The target is a protein known as Antitoxin.

Target sequence: MTVVYTRTGTPMGGKQSEALAYFRARAAAIKKNYGVEPEVKVRAGGPVGQVIMISRMKDLAEFEATKRRVIADTAEGKIPTAPDGVFASGEDALWLEL

Starting nanobody, numbered sequentially along its chain: QVQLQESGGGLVQPGGSLRLSCAASGRTSGAEAISWFRQAPGKEREFVAVAIIADGATFYADSVQGRFTVSRDDAKNTVYLQMNSLKPEDTAVYYCAILARKSRSPFEFYWGQGTQVTVSA

Backbone model:
Amino acid sequence: MTVVYTRTGTPMGGKQSEALAYFRARAAAIKKNYGVEPEVKVRAGGPVGQVIMISRMKDLAEFEATKRRVIADTAEGKIPTAPDGVFASGEDALWLEL
Amino acid sequence: QVQLQESGGGLVQPGGSLRLSCAASGRTSGAEAISWFRQAPGKEREFVAVAIIADGATFYADSVQGRFTVSRDDAKNTVYLQMNSLKPEDTAVYYCAILARKSRSPFEFYWGQGTQVTVSA
């Protein structure tokens, strides 16, 4: 069962370029370290200019293993963290592909 | 804070059946799914089954589809894995896990200690 993980960020006013740069850097680090190839997209329509990172994994076991590695590697400075003052909010969601 | 305890593992012959139980005690807010995983010696942990708490939907790995069934007894705070038509390749330590998110925190997994299932001719 394919799993789709999404992480959406709402930038602070005037911080759209910084928000996008962070998501691109994080996606690149995830691809480099784990072979998961996240897509980064910007919201073209709607009330705010959100940025989203979309990751596809083959099942919940791959999701759990990747998340565990990302947590450890972030603590070691290998995966970039969100810069202060760039995001007003964020959310994540986990989807099962039918 | 939450404690998960698996039980019901053991030795069984090919073609046999077992029912695993995962009893939850303590408190974890934001539980969204309860999942079964397994790990055979020298192999990576693999996904077995998941039950979505909000709607009761269940999903299975292809290798167990049609043979394994997840069910819940909410009154007992317990999830079951019924395993039928067992094969030697089902031999593993079976773990239950709760997938939870508190408020807007990232998803977290809470694990039981595992129960051994051995399918041997």

Every structure and binding effect here is inferred by computation, and none is measured.

## Design 1

What happens when A33L lengthens a side chain in the nanobody's CDR1?

Prediction: Binding is boosted, and this design becomes the template. A33 has no steady partner, whereas L33 reaches the target's helix residue L60, probably burying more of its nonpolar surface. In CDR3, S105 also gains a hydrogen bond to target K67.

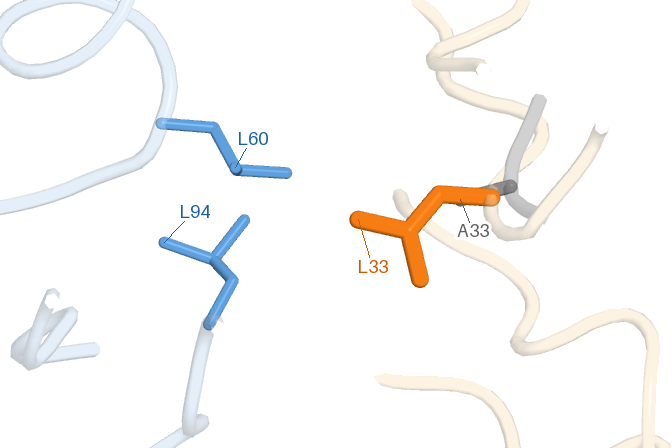
A33L beside target L60 and L94, with the old side chain gray, the new one orange and target residues blue. These views use one predicted model apiece and draw its polar contacts as dashes; the text goes by what most predictions agree on, which may be fewer bonds.

## Design 2

How does F109I, an aromatic-to-branched substitution in CDR3, affect binding?

Prediction: It sharply diminishes binding, so the template stays. F109 lies against F63 and E64 on the target's helix, but with I109 the complex cannot be modelled reliably. Being hydrophobic is evidently not enough here, and isoleucine's branched shape may fit poorly.

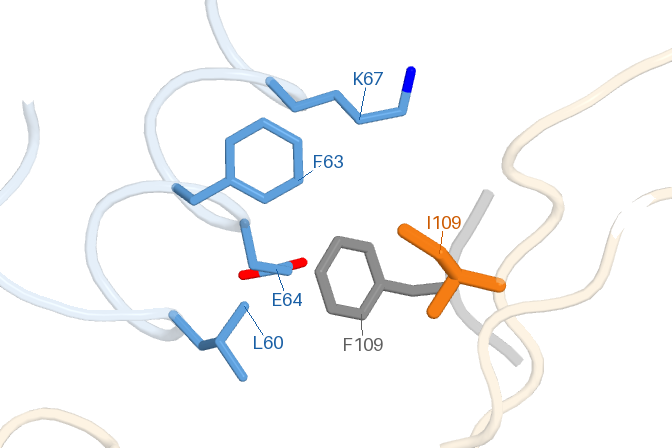
F109I, overlaid on the template's pose, near target F63 and E64.

## Design 3

What does S105T do by adding a methyl group in CDR3?

Prediction: Binding is about unchanged, and the template is kept. S105 hydrogen-bonds to target K67, while T105 only grazes target D92. The nanobody's F107 gains a backbone hydrogen bond to D92 but leaves target Y5 and F63, so gains and losses may cancel.

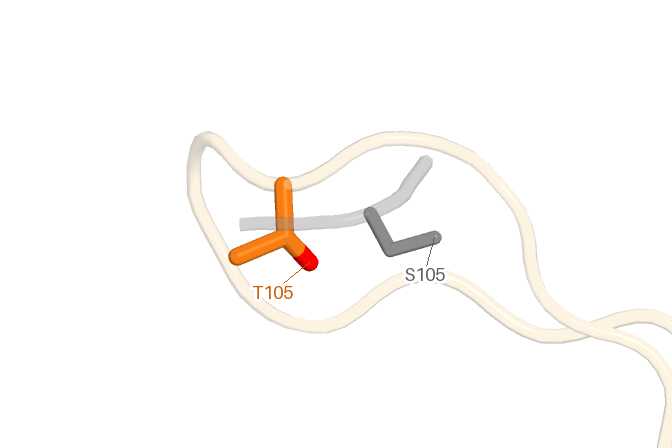
S105T, with the old binder overlaid on the new pose and no target residue near enough to draw.

## Design 4

What follows from pairing F107Y with F109K in CDR3?

Prediction: A large drop in binding rules out the pair. In the template, F107 rests on target Y5, F63, D92, A93 and L94, and F109 on F63 and E64. The variant has no dependable placement. A hydroxyl or a charge could be costly on this partly nonpolar surface, but their effects cannot be separated.

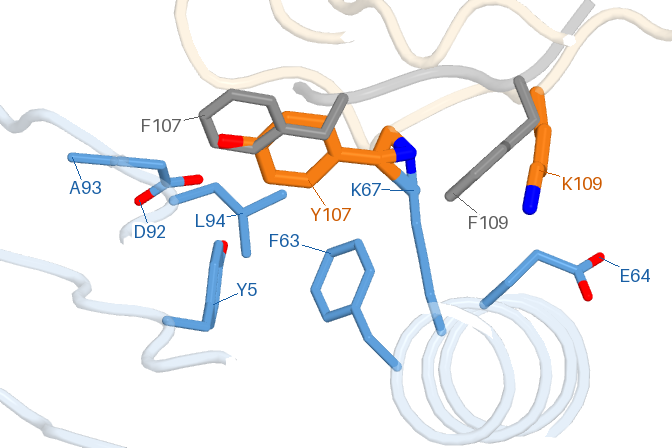
F107Y and F109K near target Y5, F63, E64 and D92.

## Design 5

And if F107N accompanies F109K?

Prediction: Binding is again greatly diminished, and the template stands. Both rings that meet target F63 give way to polar side chains, and no trustworthy complex emerges. F109K is shared with the previous design and could account for both results, so neither shows what position 107 tolerates alone.

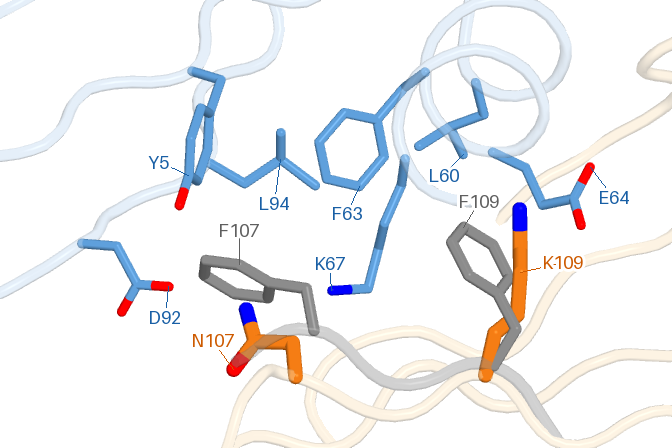
F107N and F109K, overlaid on the template's pose, near target Y5, F63 and E64.

## Design 6

What about F109S, which trades the ring for a small hydroxyl side chain?

Prediction: Binding holds roughly level, leaving the template in place. S109 gives up the ring's contact with target F63 but hydrogen-bonds to E64, as framework W111 now does too. Meanwhile, the nanobody's S105 loses its bond to target K67, and I52 leaves target L96. The new polar bonds may offset these losses, an option isoleucine's side chain lacks.

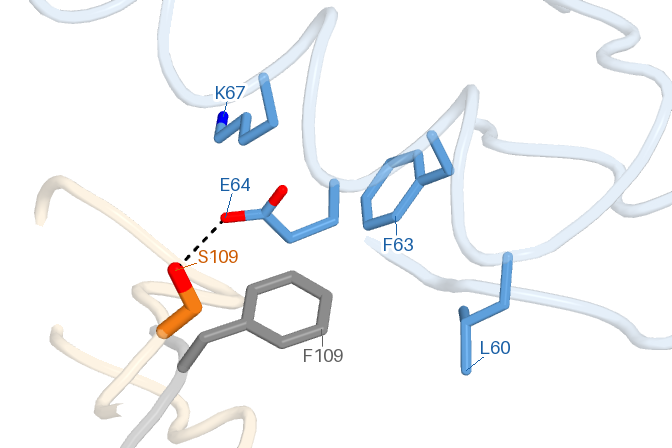
F109S near target F63, E64 and K67.

## Design 7

How do S105T and F109S behave together?

Prediction: The pair boosts binding and becomes the new template. T105 drops the serine's bond to target K67 and finds no steady partner, while S109 replaces ring contacts with a hydrogen bond to target E64. Each substitution is about neutral alone, and the contacts do not explain why the combination does better.

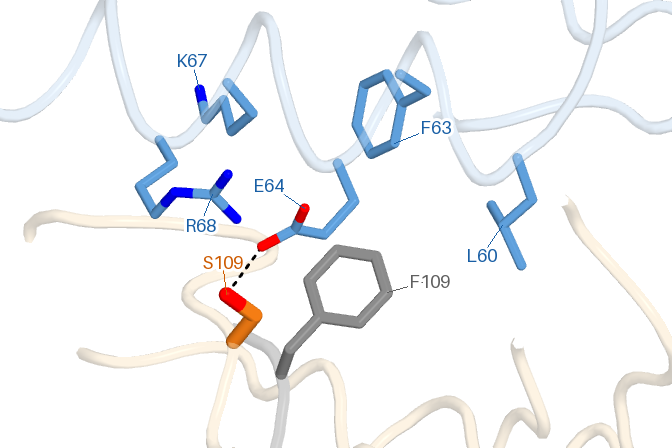
F109S near target F63, E64, K67 and R68.

## Design 8

What comes of shrinking one CDR3 residue with L99V and enlarging another with E108W?

Prediction: Binding falls steeply, and neither is adopted. L99 sits against target F63, whereas V99 only brushes E64 and K67. E108 has no stable contact, and W108 merely skims K67. Framework F47 also loses target D59. Giving up the F63 contact may hurt, though either substitution could be responsible.

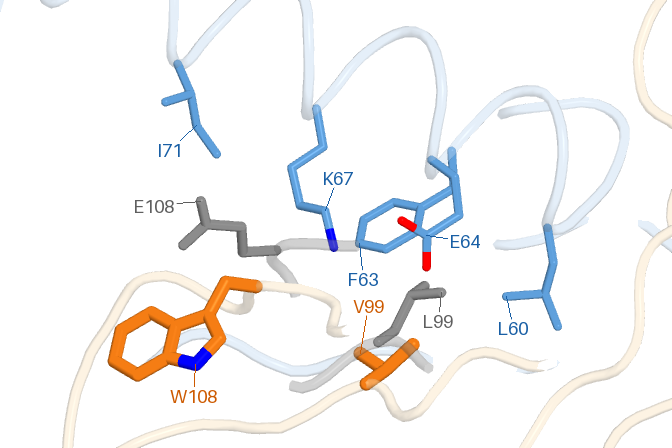
L99V and E108W near target F63, E64 and K67.

## Design 9

How does CDR2 respond to the polar substitutions I52S and F59N?

Prediction: Binding is strongly diminished, so the template remains. The nanobody's F59 covers target M1, L96 and L98, and I52 lightly touches L96. With S52 and N59, the pose is uncertain. Small polar side chains are plausibly poor partners for this hydrophobic patch, formed by the two ends of the target sequence.

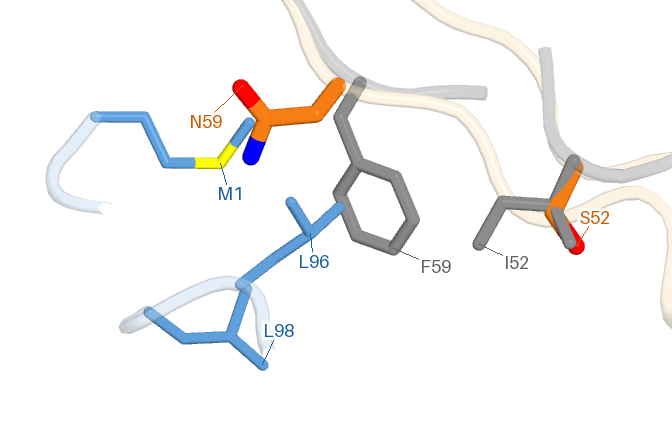
F59N and I52S, overlaid on the template's pose, near target M1, L96 and L98.

## Design 10

What does L99F do on its own in CDR3?

Prediction: It diminishes binding by a wide margin and is set aside. F99 keeps the leucine's contact with target F63 and adds E64, but the nanobody's F107 loses target Y5. The bulkier ring may disturb the loop, a reminder that an added contact need not help.

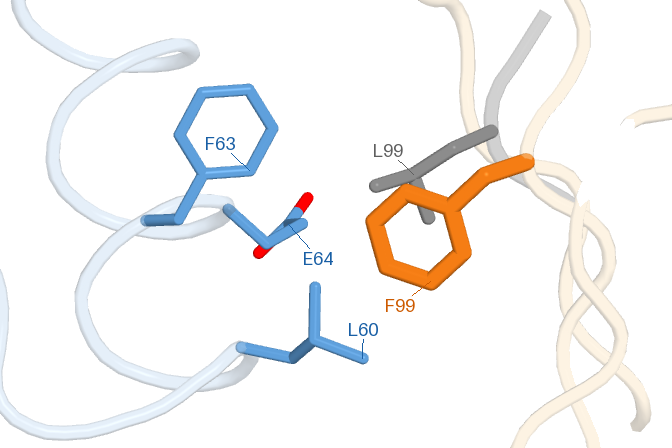
L99F near target L60, F63 and E64.

## Design 11

What if F59I in CDR2 is combined with R101N in CDR3?

Prediction: Much weaker binding results, and the template is unchanged. F59 ordinarily lies over target M1, L96 and L98, while R101 forms a salt bridge with target D92. Isoleucine is smaller than the ring and asparagine has no charge, so either could matter. The variant's placement is too uncertain to tell.

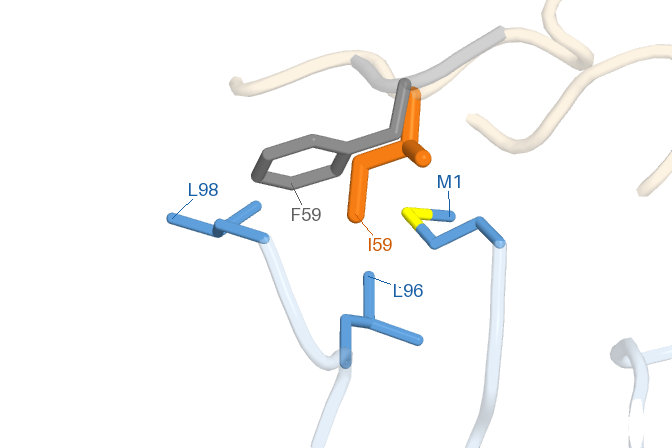
F59I, overlaid on the template's pose, near target M1, L96 and L98.

## Design 12

How do the neighboring CDR3 substitutions T105L and P106S fare?

Prediction: They boost binding, and both pass into the template. Where T105 has no lasting contact, L105 lies along the target's strand at G90, E91 and D92, and its backbone hydrogen-bonds to target R7. S106, like the proline, only grazes D92, and F107 loses target L94. Leucine supplies the visible new contacts, but removing proline may help the loop settle, so the credit belongs to the pair.

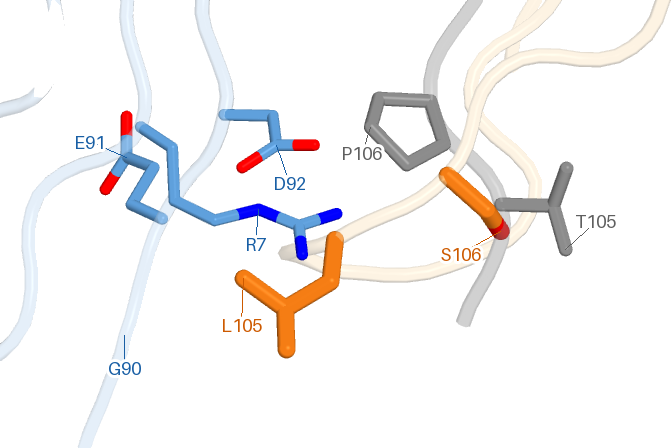
T105L and P106S near target R7, G90, E91 and D92, with the old binder overlaid on the new pose.

## Design 13

What happens when L105S and S109F restore two starting residues?

Prediction: Binding is diminished, so L105 and S109 stay. S105 keeps only faint contact with target R7, G90 and D92, losing the backbone bond to R7. F109 returns to target F63 and E64 in place of the serine's hydrogen bonds to E64 and K67. A regained backbone bond from F107 to K67 apparently does not compensate.

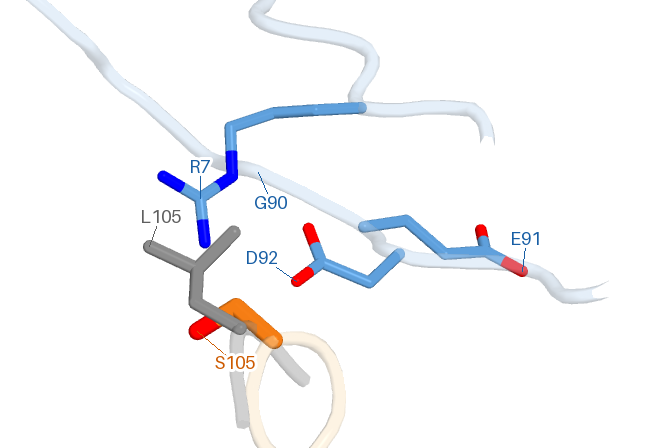
L105S near target R7, G90, E91 and D92.

## Design 14

What is the effect of the conservative substitutions I52V and L105I?

Prediction: Binding hardly shifts, and the template carries on. I105 keeps the leucine's contacts with target G90, E91 and D92 and the backbone bond to R7. The shorter V52 loosens its contact with target L96, while the nanobody's R104 gains a hydrogen bond to the backbone of target G90. Position 105 seems to accept either isomer.

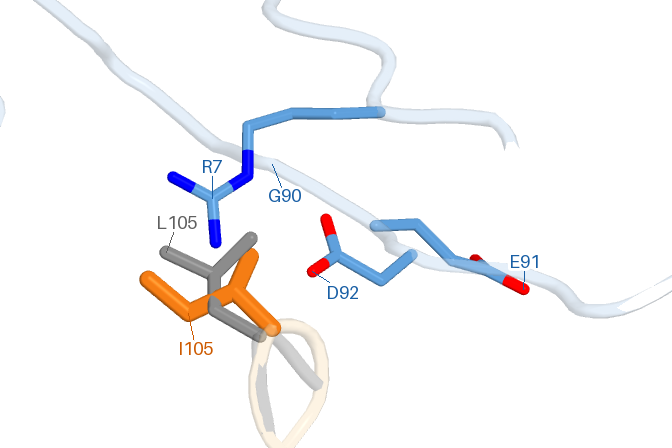
L105I near target R7, G90, E91 and D92.

## Design 15

Where does L33M in CDR1, together with S109G in CDR3, lead?

Prediction: Binding drops heavily, and both are discarded. In the template, L33 meets target L60, and S109 hydrogen-bonds to target E64 and K67. The variant cannot be positioned with confidence. Glycine removes the hydroxyl and methionine is more flexible than leucine, but which matters more is unresolved.

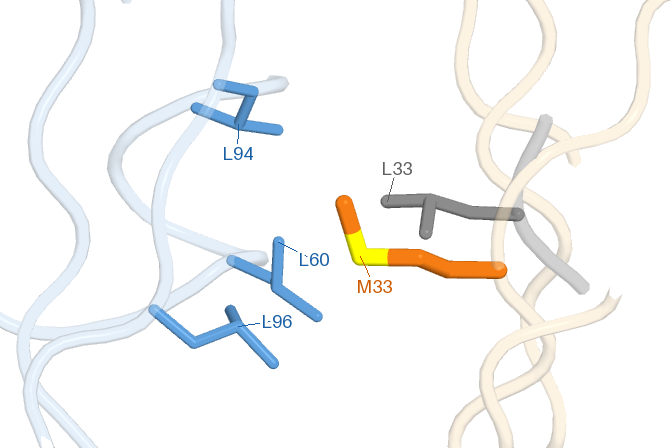
L33M near target L60, L94 and L96.

## Design 16

What changes with F59M in CDR2 and L105R in CDR3?

Prediction: Binding stays much the same, as does the template. M59 preserves the contacts with target M1, L96 and L98, suggesting that a long nonpolar chain can replace the ring. R105 still lies on target G90 and D92, but loses E91 and the backbone bond to R7, and brings its positive charge near R7. A new bond from the nanobody's R104 to the G90 backbone may compensate.

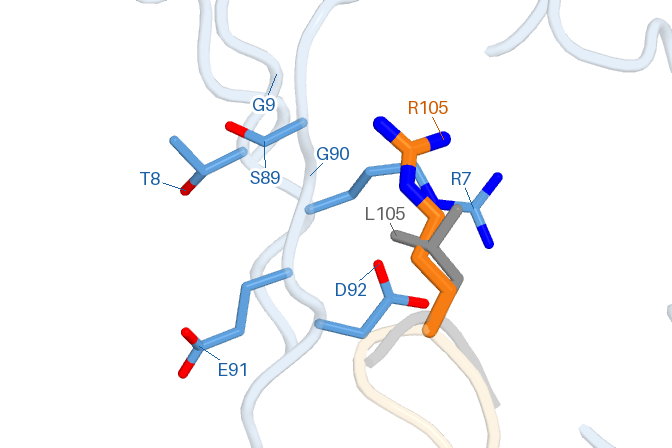
L105R near target R7, G90, E91 and D92.

## Design 17

What if R101Q and R104K replace two CDR3 arginines?

Prediction: Binding is severely diminished, and the arginines are retained. R101 hydrogen-bonds to the backbone of target D92, and R104 pairs with D92 backbone to backbone. Neither Q101 nor K104 holds a steady contact. Lysine has the same backbone atoms and charge as arginine, so the lost pairing suggests that the loop shifts.

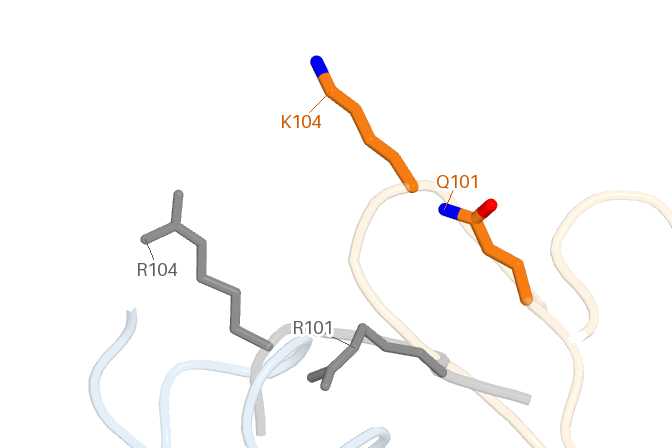
R104K and R101Q, with the old binder overlaid on the new pose and no target residue near enough to draw.

## Design 18

How does V50K in CDR2 work out alongside F107L in CDR3?

Prediction: The pair greatly diminishes binding and is not carried forward. V50 nestles against target L60, and F107 against target Y5 and D92, but the variant yields no reliable arrangement. Burying a charge beside L60 is likely costly, and leucine may not replace the ring. Neither is tested alone.

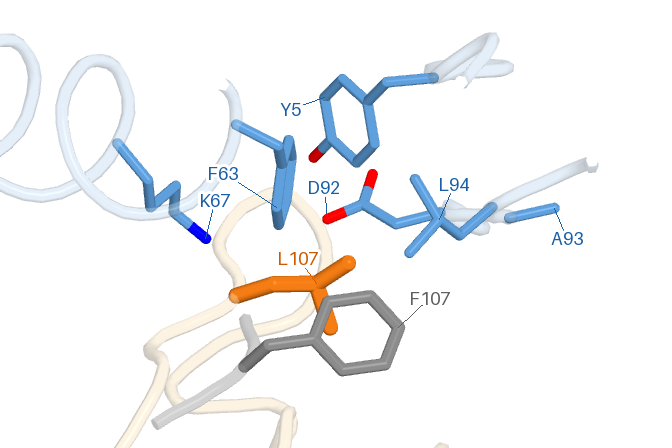
F107L near target Y5, F63 and D92.

## What the predictions favor

Design 12 is the best overall. It differs from the start by A33L, S105L, P106S and F109S, and is predicted to bind far better, with a confidently modelled interface.

Final sequence: QVQLQESGGGLVQPGGSLRLSCAASGRTSGAELISWFRQAPGKEREFVAVAIIADGATFYADSVQGRFTVSRDDAKNTVYLQMNSLKPEDTAVYYCAILARKSRLSFESYWGQGTQVTVSA

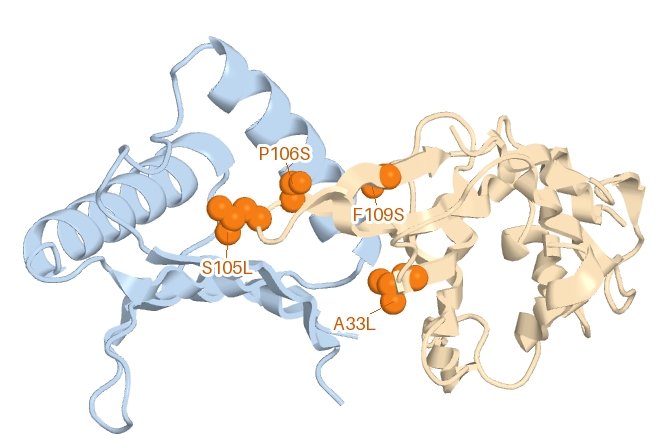
The final complex, with the target pale blue, the binder pale orange and side chains that differ from the start as orange spheres.

The predictions favor nonpolar cover for target L60, supplied by the nanobody's L33, F37, F47 and V50. Target M1, L96 and L98 suit phenylalanine or methionine at nanobody position 59, with I52 alongside. Target F63 is better served by leucine than phenylalanine at position 99.

Along the target's strand from G90 to D92, the favored CDR3 keeps R101, R104 and F107, the last also reaching target Y5. It carries leucine or isoleucine at 105, accompanied by S106. At 109, serine suits target E64 and K67, although phenylalanine is workable.

The clearest substitutions to avoid are F109I and L99F, each predicted to diminish binding sharply on its own. Evidence from paired substitutions also argues against polar or charged residues facing the hydrophobic patches, lysine or glycine at 109, and replacing R101, R104 or F107.